Target, a VWA domain-containing protein from Streptomyces (possibly a single domain of it): MYLVLDRSGSMRGYFKDGSAQRLGEQTLALASQFGQDRVRVVFFSTEIDGTGELTGASYENRIDELHASLGRMGRTNYHLAVEEVLALHAKGDDPTGPAFVVFQTDGAPESRTAATAALTAAADRPVFWQFVAFGEHDAKAFDYLRKLTTEGTGGLSNVGFFHAGPAPKDLSDTELYDGLLTVWRP

Starting design, a minibinder of 65 residues: SYEAELKAMTAEEQKAEIMKYLEIYKELKEANGGNPIDTEAEKGVKKIGKVAFEVFMEHQLKENQ

Backbone model:
Amino acid sequence: MYLVLDRSGSMRGYFKDGSAQRLGEQTLALASQFGQDRVRVVFFSTEIDGTGELTGASYENRIDELHASLGRMGRTNYHLAVEEVLALHAKGDDPTGPAFVVFQTDGAPESRTAATAALTAAADRPVFWQFVAFGEHDAKAFDYLRKLTTEGTGGLSNVGFFHAGPAPKDLSDTELYDGLLTVWRP
Amino acid sequence: SYEAELKAMTAEEQKAEIMKYLEIYKELKEANGGNPIDTEAEKGVKKIGKVAFEVFMEHQLKENQ
């Protein structure tokens, strides 16, 4: 499994309040239950800010440690994160096997065109992209993600969307897992 | 087989199986005091959860057809 963390400037509060760290822990627990022993972590903003991993031996404060070791936060270039996950999966232990990606963000991509092109080019790969949005329910920034996963968007059937709300650290494990395992419908 | 039963389920039913086995594993782990070494029961639930996840992923990815 993969965890993509938006590291744009607006995410500062979610890294500080433990929301990103908690999502990392919940993602590792899900991966462990499915017989996977690590989560590959990708931080993105203007560039790929860095990568790392979570394991049963190395998860406590691990997202916070990785984040603190990285440089300046930037913008929101989804397409680079998509490309990085695909590169990691191709080099991984099972490059033809299924991959589940928890793609966390708090905003729209800098380029909707580049994001859609990257996801469309990835559509024949065995990768499911579950987007997890932190923020207010009515934010226009999430209109892109809603359209991307709604019937009539041109067949991005390997993409899901869960709006975790403005206080994602307060979700129960049951609420979060219910959202992560979104059933996509054409 | 159990895998064949899962494949006959809807995606919603497959998700419900995953959620069920996540809860059972959590309950067993808590009853074992949170010990990081899995018991045989906990290993068994993880094997079931892995199969359910694989079948769910096949369904999710088939919608690309």

Every contact and outcome described here was computed from predicted structures, and none was measured in a laboratory.

The site was a largely hydrophobic surface around target F34, F100, F128 and L181, bordered by the polar Q33 and acidic D178. From binder helix 2, I18, M19 and L22 together covered target L30, F34, Y177 and L181, while binder K15 formed a salt bridge with target D178. From binder helix 3, F53 lay against target F34 and F100, F56 against target L181, and M57, Q60 and L61 around target F128. Each trial edited the best design so far, called the template, and its edits were carried forward only if the prediction improved.

Trial 1 assessed K50V with N64K, and the variant was predicted to bind less strongly than the template. In binder helix 3, K50 had only grazed target F34, and N64 had no steady partner. The new valine rested on target G35 and the new lysine on target S157, but binder I18 lost target L181 and binder L61 lost target F128. Peripheral contacts may have been a poor exchange for hydrophobic packing, although neither edit could be blamed alone.

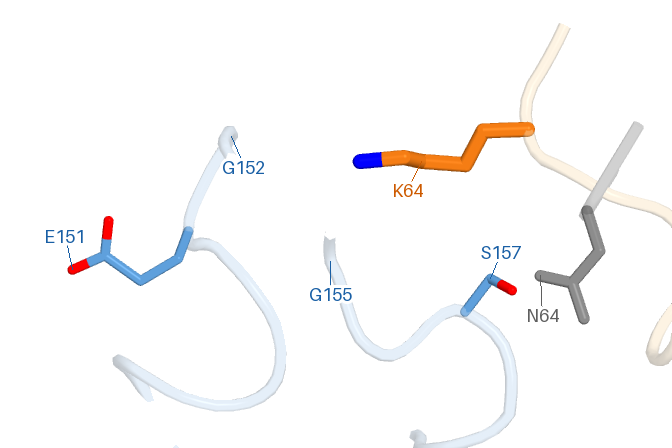
N64K near target E151, G152, G155 and S157, with the old binder laid onto the new pose, the old side chain in gray, the new one in orange and target residues in blue. Here and below, any dashes link polar atoms that lie close in one sampled model; the description keeps to bonds found in a majority of the models.

Trial 2 made a single change, G44A, and the predicted outcome was a decline in binding. Neither glycine nor alanine at this helix 3 position made steady contact with the target. Elsewhere, binder N64 gained target S157 and binder L61 lost target F128. Alanine usually stabilizes a helix relative to glycine, and the contacts offered no clear explanation for the decline.

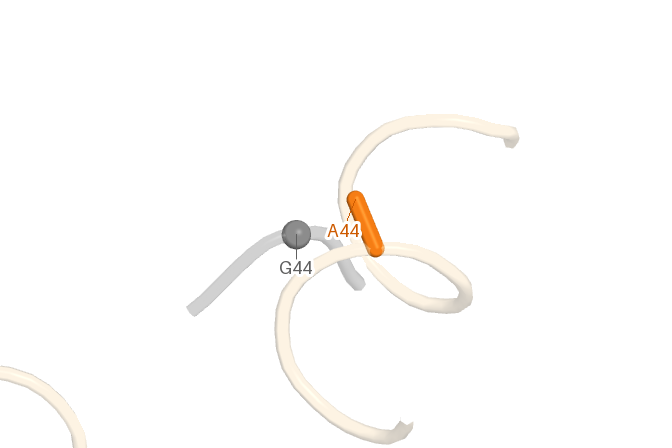
G44A, with no target residue close enough to be drawn.

Trial 3 compared F53V plus E63Y with the template, and predicted binding was worse. Binder F53 had spanned target F34 and F100, whereas the shorter valine touched target Q33 and F34. Near the end of helix 3, the new tyrosine packed against target R185 and formed a backbone hydrogen bond to it. The pose shifted, and binder I18 left target F34. Losing the ring plausibly mattered, but this pair did not isolate it.

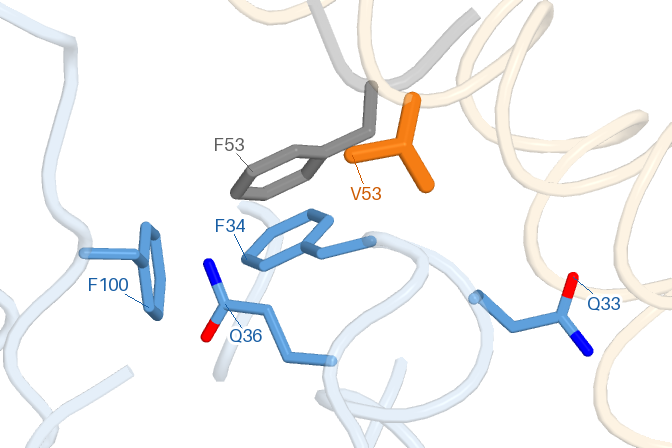
F53V beside target Q33, F34, Q36 and F100.

Under K7E and Q60I, in trial 4, the modelled interface became far weaker. Position 7, in binder helix 1, had no steady target contact in either form. Binder Q60 had hydrogen-bonded to the backbone of target T182, which an isoleucine side chain cannot do. I60 instead touched target F100, F128, V183 and W184 in a shifted pose, and binder K15 lost its hydrogen bond to the backbone of target D178. The added hydrophobic contact apparently did not replace the polar bonds that helped position the helices.

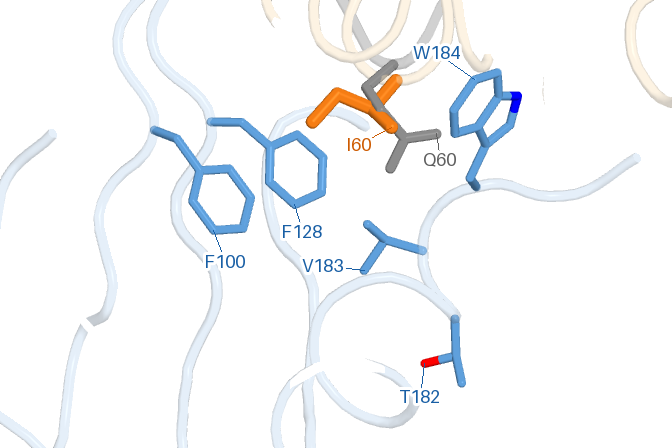
Q60I among target F100, F128, T182, V183 and W184.

In trial 5, K15F in binder helix 2 strongly disfavored predicted binding. The lysine had served two purposes, laying its aliphatic stem along the target while offering target D178 a salt bridge and a hydrogen bond to its backbone. Phenylalanine packed against target D178, L181 and W184 but made neither polar interaction. Leaving the acidic group without its charged partner was a likely cost.

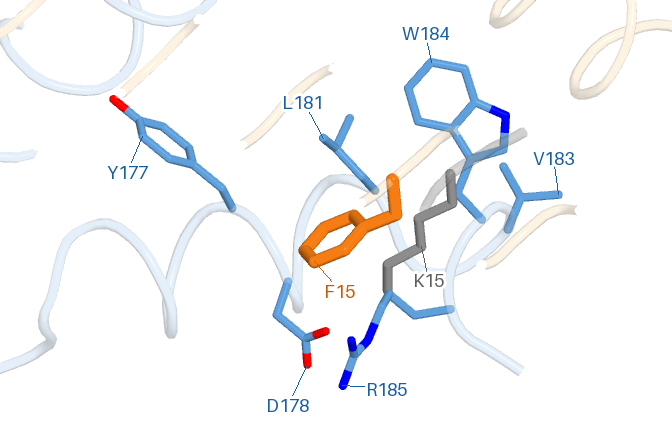
K15F near target Y177, D178, L181, V183 and W184.

Given M19Y, the variant in trial 6 was expected to fall far short of the template. The flexible methionine in helix 2 had fitted against target T174, Y177, D178 and L181. Tyrosine kept only target D178, hydrogen-bonding to both its side chain and its backbone, while binder K15 lost its own bond to that backbone. The rigid ring seemed to sacrifice broad packing and compete with a neighbor for the same partner.

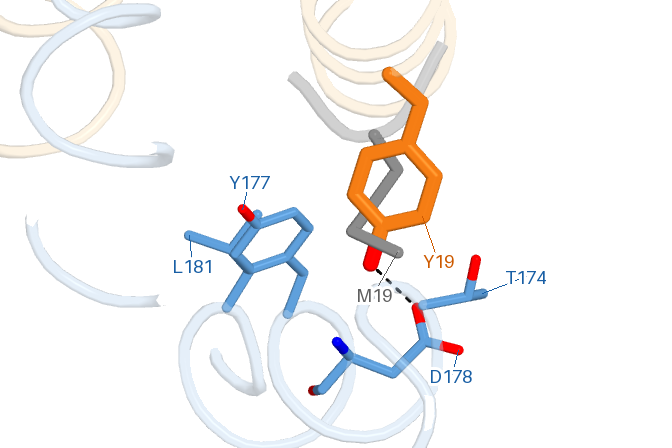
M19Y beside target T174, Y177, D178 and L181.

Trial 7 assessed A11L with F53I, and the variant was predicted to bind far less strongly than the template. In helix 2, leucine touched target V183 just as alanine had. In helix 3, isoleucine retained target F34 but lost target F100, and the pose shifted. The resemblance to trial 3 suggested that a branched aliphatic side chain could not stand in for the ring, though A11L may also have contributed.

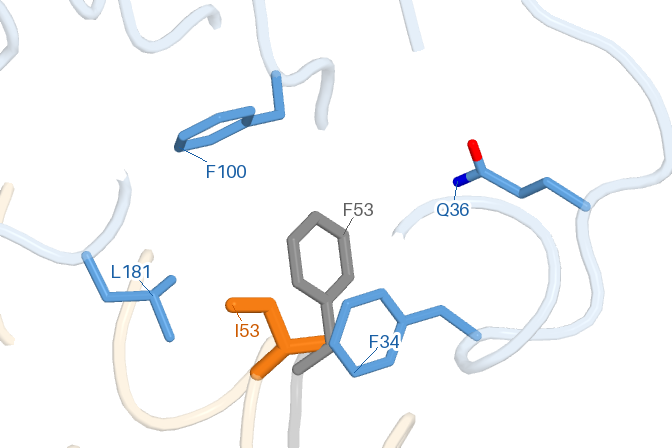
F53I beside target F34, Q36, F100 and L181.

Trial 8 made two changes, E3K and D38E, and the predicted outcome was an improvement in binding. Neither position 3, in helix 1, nor position 38, in a loop, had a steady target contact before or after. Binder F56 gained target V183, while binder M57 lost target A99. These small rearrangements did not explain the gain or show which edit was responsible. Both edits entered the template.

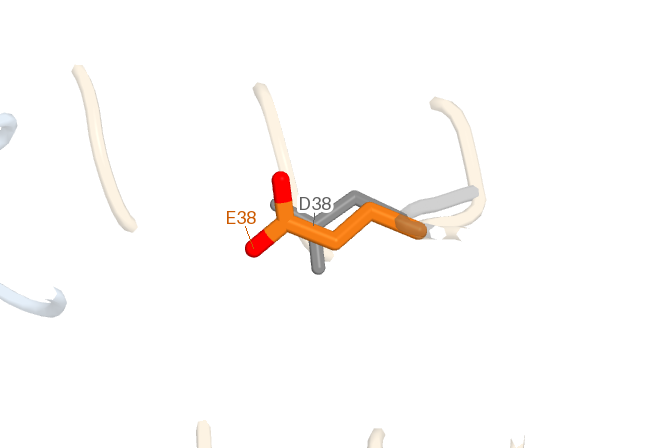
D38E, with no target residue near enough to be shown.

Trial 9 set I18N plus M57F against the updated template, and predicted binding was far worse. Binder I18 had contacted target F34 and L181, and binder M57 had contacted target P98, F100 and F128. The variant could not be placed reliably on the target, so its contacts were unknown. A polar amide in a hydrophobic patch, a rigid ring in place of a flexible chain, or both could have spoiled the fit.

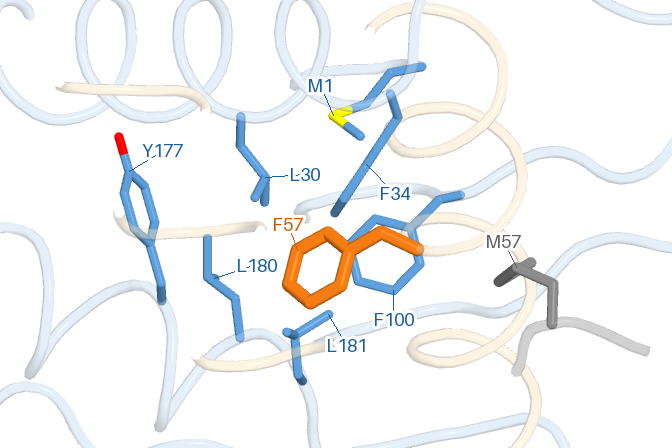
M57F, with the variant laid onto the earlier design's pose, near target L30, F34, F100, Y177 and L181.

Under G49L, in trial 10, the modelled interface became far stronger. The glycine in helix 3 had scarcely reached target Q33 and F34, whereas leucine packed against both. It probably filled vacant space beside the target's aromatic ring, and it may also have steadied the helix. The gain came despite the loss of a hydrogen bond from binder K46 to target S32. G49L joined E3K and D38E in the template.

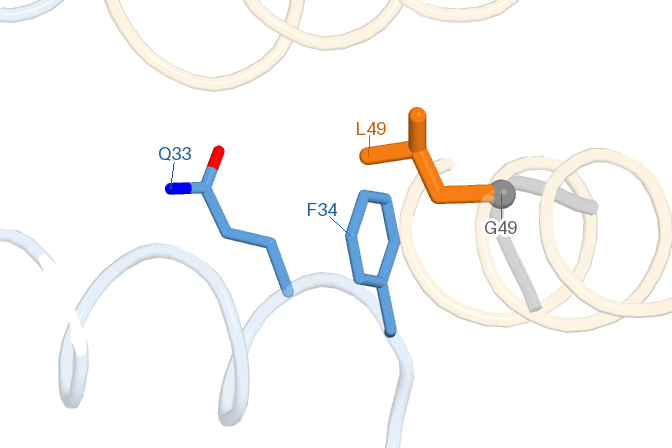
G49L beside target Q33 and F34.

In trial 11, F53V alone on the binding face of helix 3 strongly disfavored predicted binding. In this template, the phenylalanine reached target F34, F100 and L181, of which valine kept only F34. A new contact between binder E63 and target R185 did not compensate. With no accompanying edit, this trial supported the inference that position 53 needed a side chain large enough to bridge the hydrophobic center of the site.

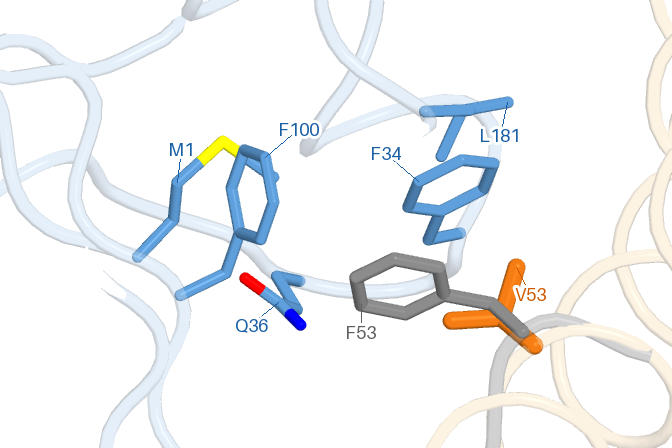
F53V among target M1, F34, Q36, F100 and L181.

Given K15A and F53L, the variant in trial 12 was expected to fall far below the template in binding. Alanine retained target L181 but gave up the salt bridge to target D178 and the hydrogen bonds to the target backbone. Leucine, like valine and isoleucine before it, failed to reach target F100. Both losses fitted earlier trials, although their shares could not be separated.

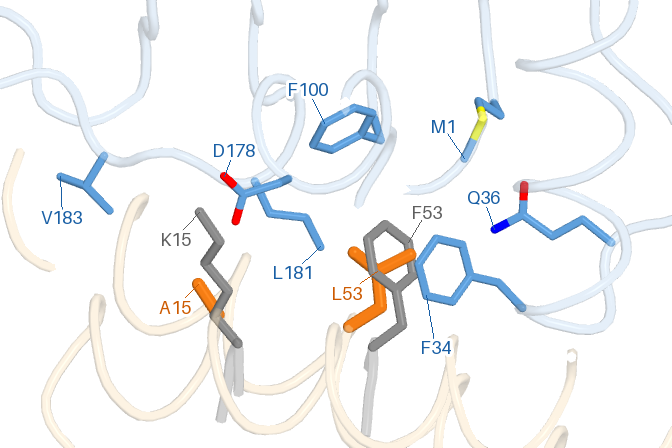
K15A and F53L with target F34, F100, D178, L181 and V183.

Trial 13 assessed E12F with L22N, both in helix 2, and computed binding was far weaker than the template's. The phenylalanine kept the glutamate's contact with target V183 and added target P186. Binder L22 had rested on target L30, Q33 and Y177, whereas asparagine hydrogen-bonded to Q33, kept Y177 and lost L30. A small polar side chain probably covered this patch poorly, though E12F could not be excluded as a cause.

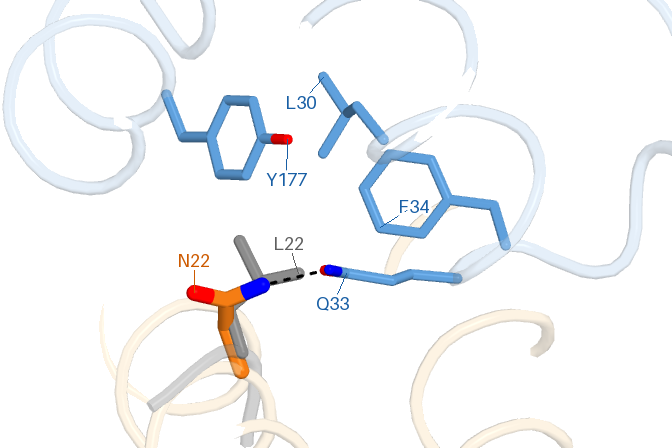
L22N among target L30, Q33, F34 and Y177.

Trial 14 introduced L22H and L49T, and the predicted outcome was a decline in binding. Histidine formed hydrogen bonds to target Q33 and T174 but, like asparagine, lost target L30. Threonine still touched target Q33 and F34, though with less nonpolar surface to offer than leucine. Polar groups must shed water to enter an interface, so the new bonds may not have repaid the hydrophobic burial that the pair gave up.

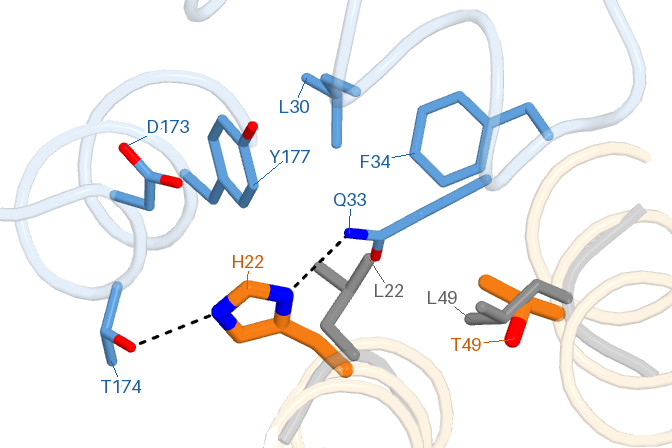
L22H and L49T with target L30, Q33, F34, T174 and Y177.

Trial 15 compared F56S with the template, and predicted binding was worse. The ring in helix 3 had covered target L181 and V183, while serine had no steady partner. Binder K15 and Q60 also lost their hydrogen bonds to the backbones of target L181 and T182, respectively. Bulk at position 56 therefore appeared to support neighboring interactions as well as its own.

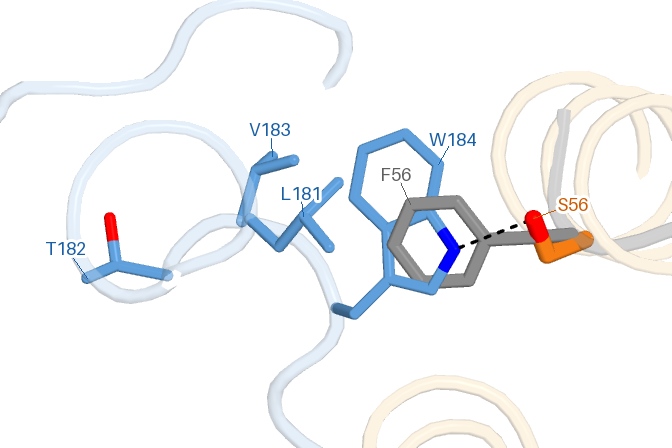
F56S near target L181, T182, V183 and W184.

Under Y25T and F56W, in trial 16, the modelled interface stayed about as strong as before. In helix 2, threonine kept the tyrosine's contact with target Q33 and added a hydrogen bond to it. Tryptophan retained target L181 and exchanged target V183 for F100. Elsewhere, hydrogen bonds were gained to target S157 and lost to the backbones of target S32 and L181. A larger ring seemed tolerable at position 56, although the two edits might have offset each other. Neither was carried forward.

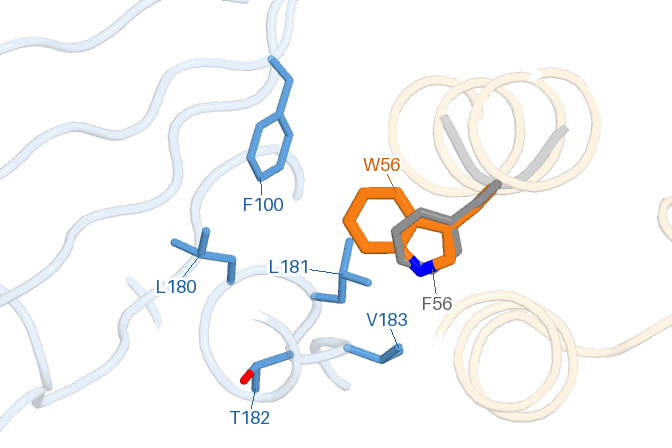
F56W among target F100, L180, L181, T182 and V183.

In trial 17, Y25W at the edge of the binding face disfavored predicted binding. Tryptophan touched only target Q33, as tyrosine had, so its extra size brought no new partner. Binder K46 gained target G35 but lost its hydrogen bond to the backbone of target S32. That bond had also disappeared in trial 16 without a net penalty, so the contacts left the decline largely unexplained.

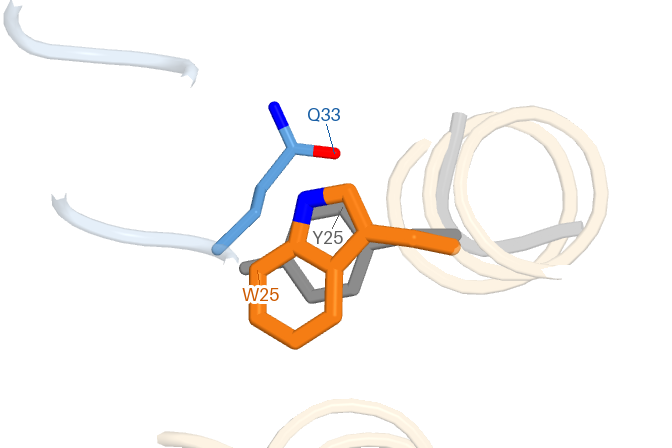
Y25W beside target Q33.

Given M19H and K46Y, the variant in trial 18 was expected to bind far less well than the template. Binder M19 had lain against target T174, Y177 and D178, and binder K46 had engaged target S32 and Q33. The variant took a different pose, with histidine at target T96 and P126 and tyrosine at target A123, F128, S157 and N158. These new contacts reflected a relocated binder, suggesting that one or both edits had undermined the original fit.

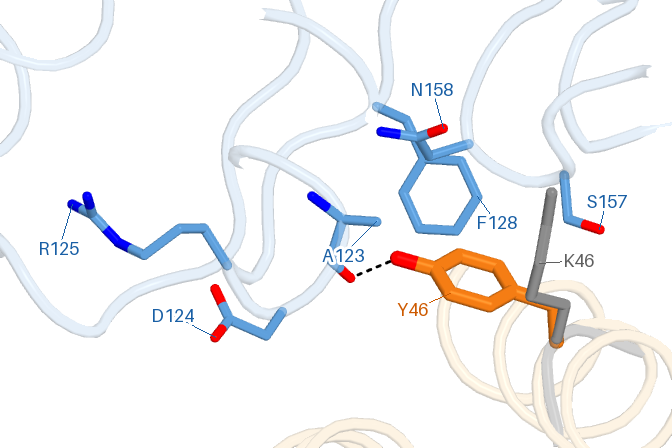
K46Y, with the old binder laid onto the new pose, near target A123, F128, S157 and N158.

The best design carried E3K, D38E and G49L. Its interface was modelled with confidence, and it was predicted to bind far better than the starting design.

Final design: SYKAELKAMTAEEQKAEIMKYLEIYKELKEANGGNPIETEAEKGVKKILKVAFEVFMEHQLKENQ

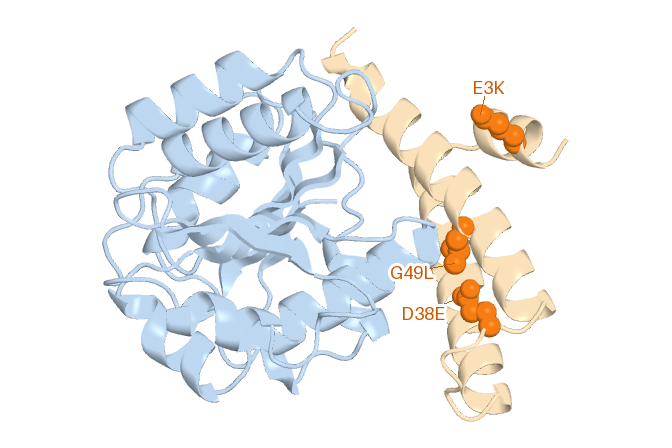
The whole final complex, with the target in pale blue, the binder in pale orange and the side chains that differ from the start as orange spheres.

For this target, the predictions favored a binder that covered the hydrophobic surface and kept its polar anchors at the rim. On binder helix 3, that meant leucine at 49 against target Q33 and F34, phenylalanine at 53 across target F34, F100 and L181, and a large aromatic residue at 56 over target L181. On binder helix 2, it meant lysine at 15 paired with target D178 and a flexible methionine at 19. Paired edits also pointed, less firmly, to keeping the binder's hydrophobic I18, L22 and M57, along with Q60 for its bond to the backbone of target T182. The predictions disfavored shrinking the central rings, removing the salt bridge, enlarging binder Y25 to tryptophan, and trading well-fitted nonpolar side chains for new hydrogen bonds.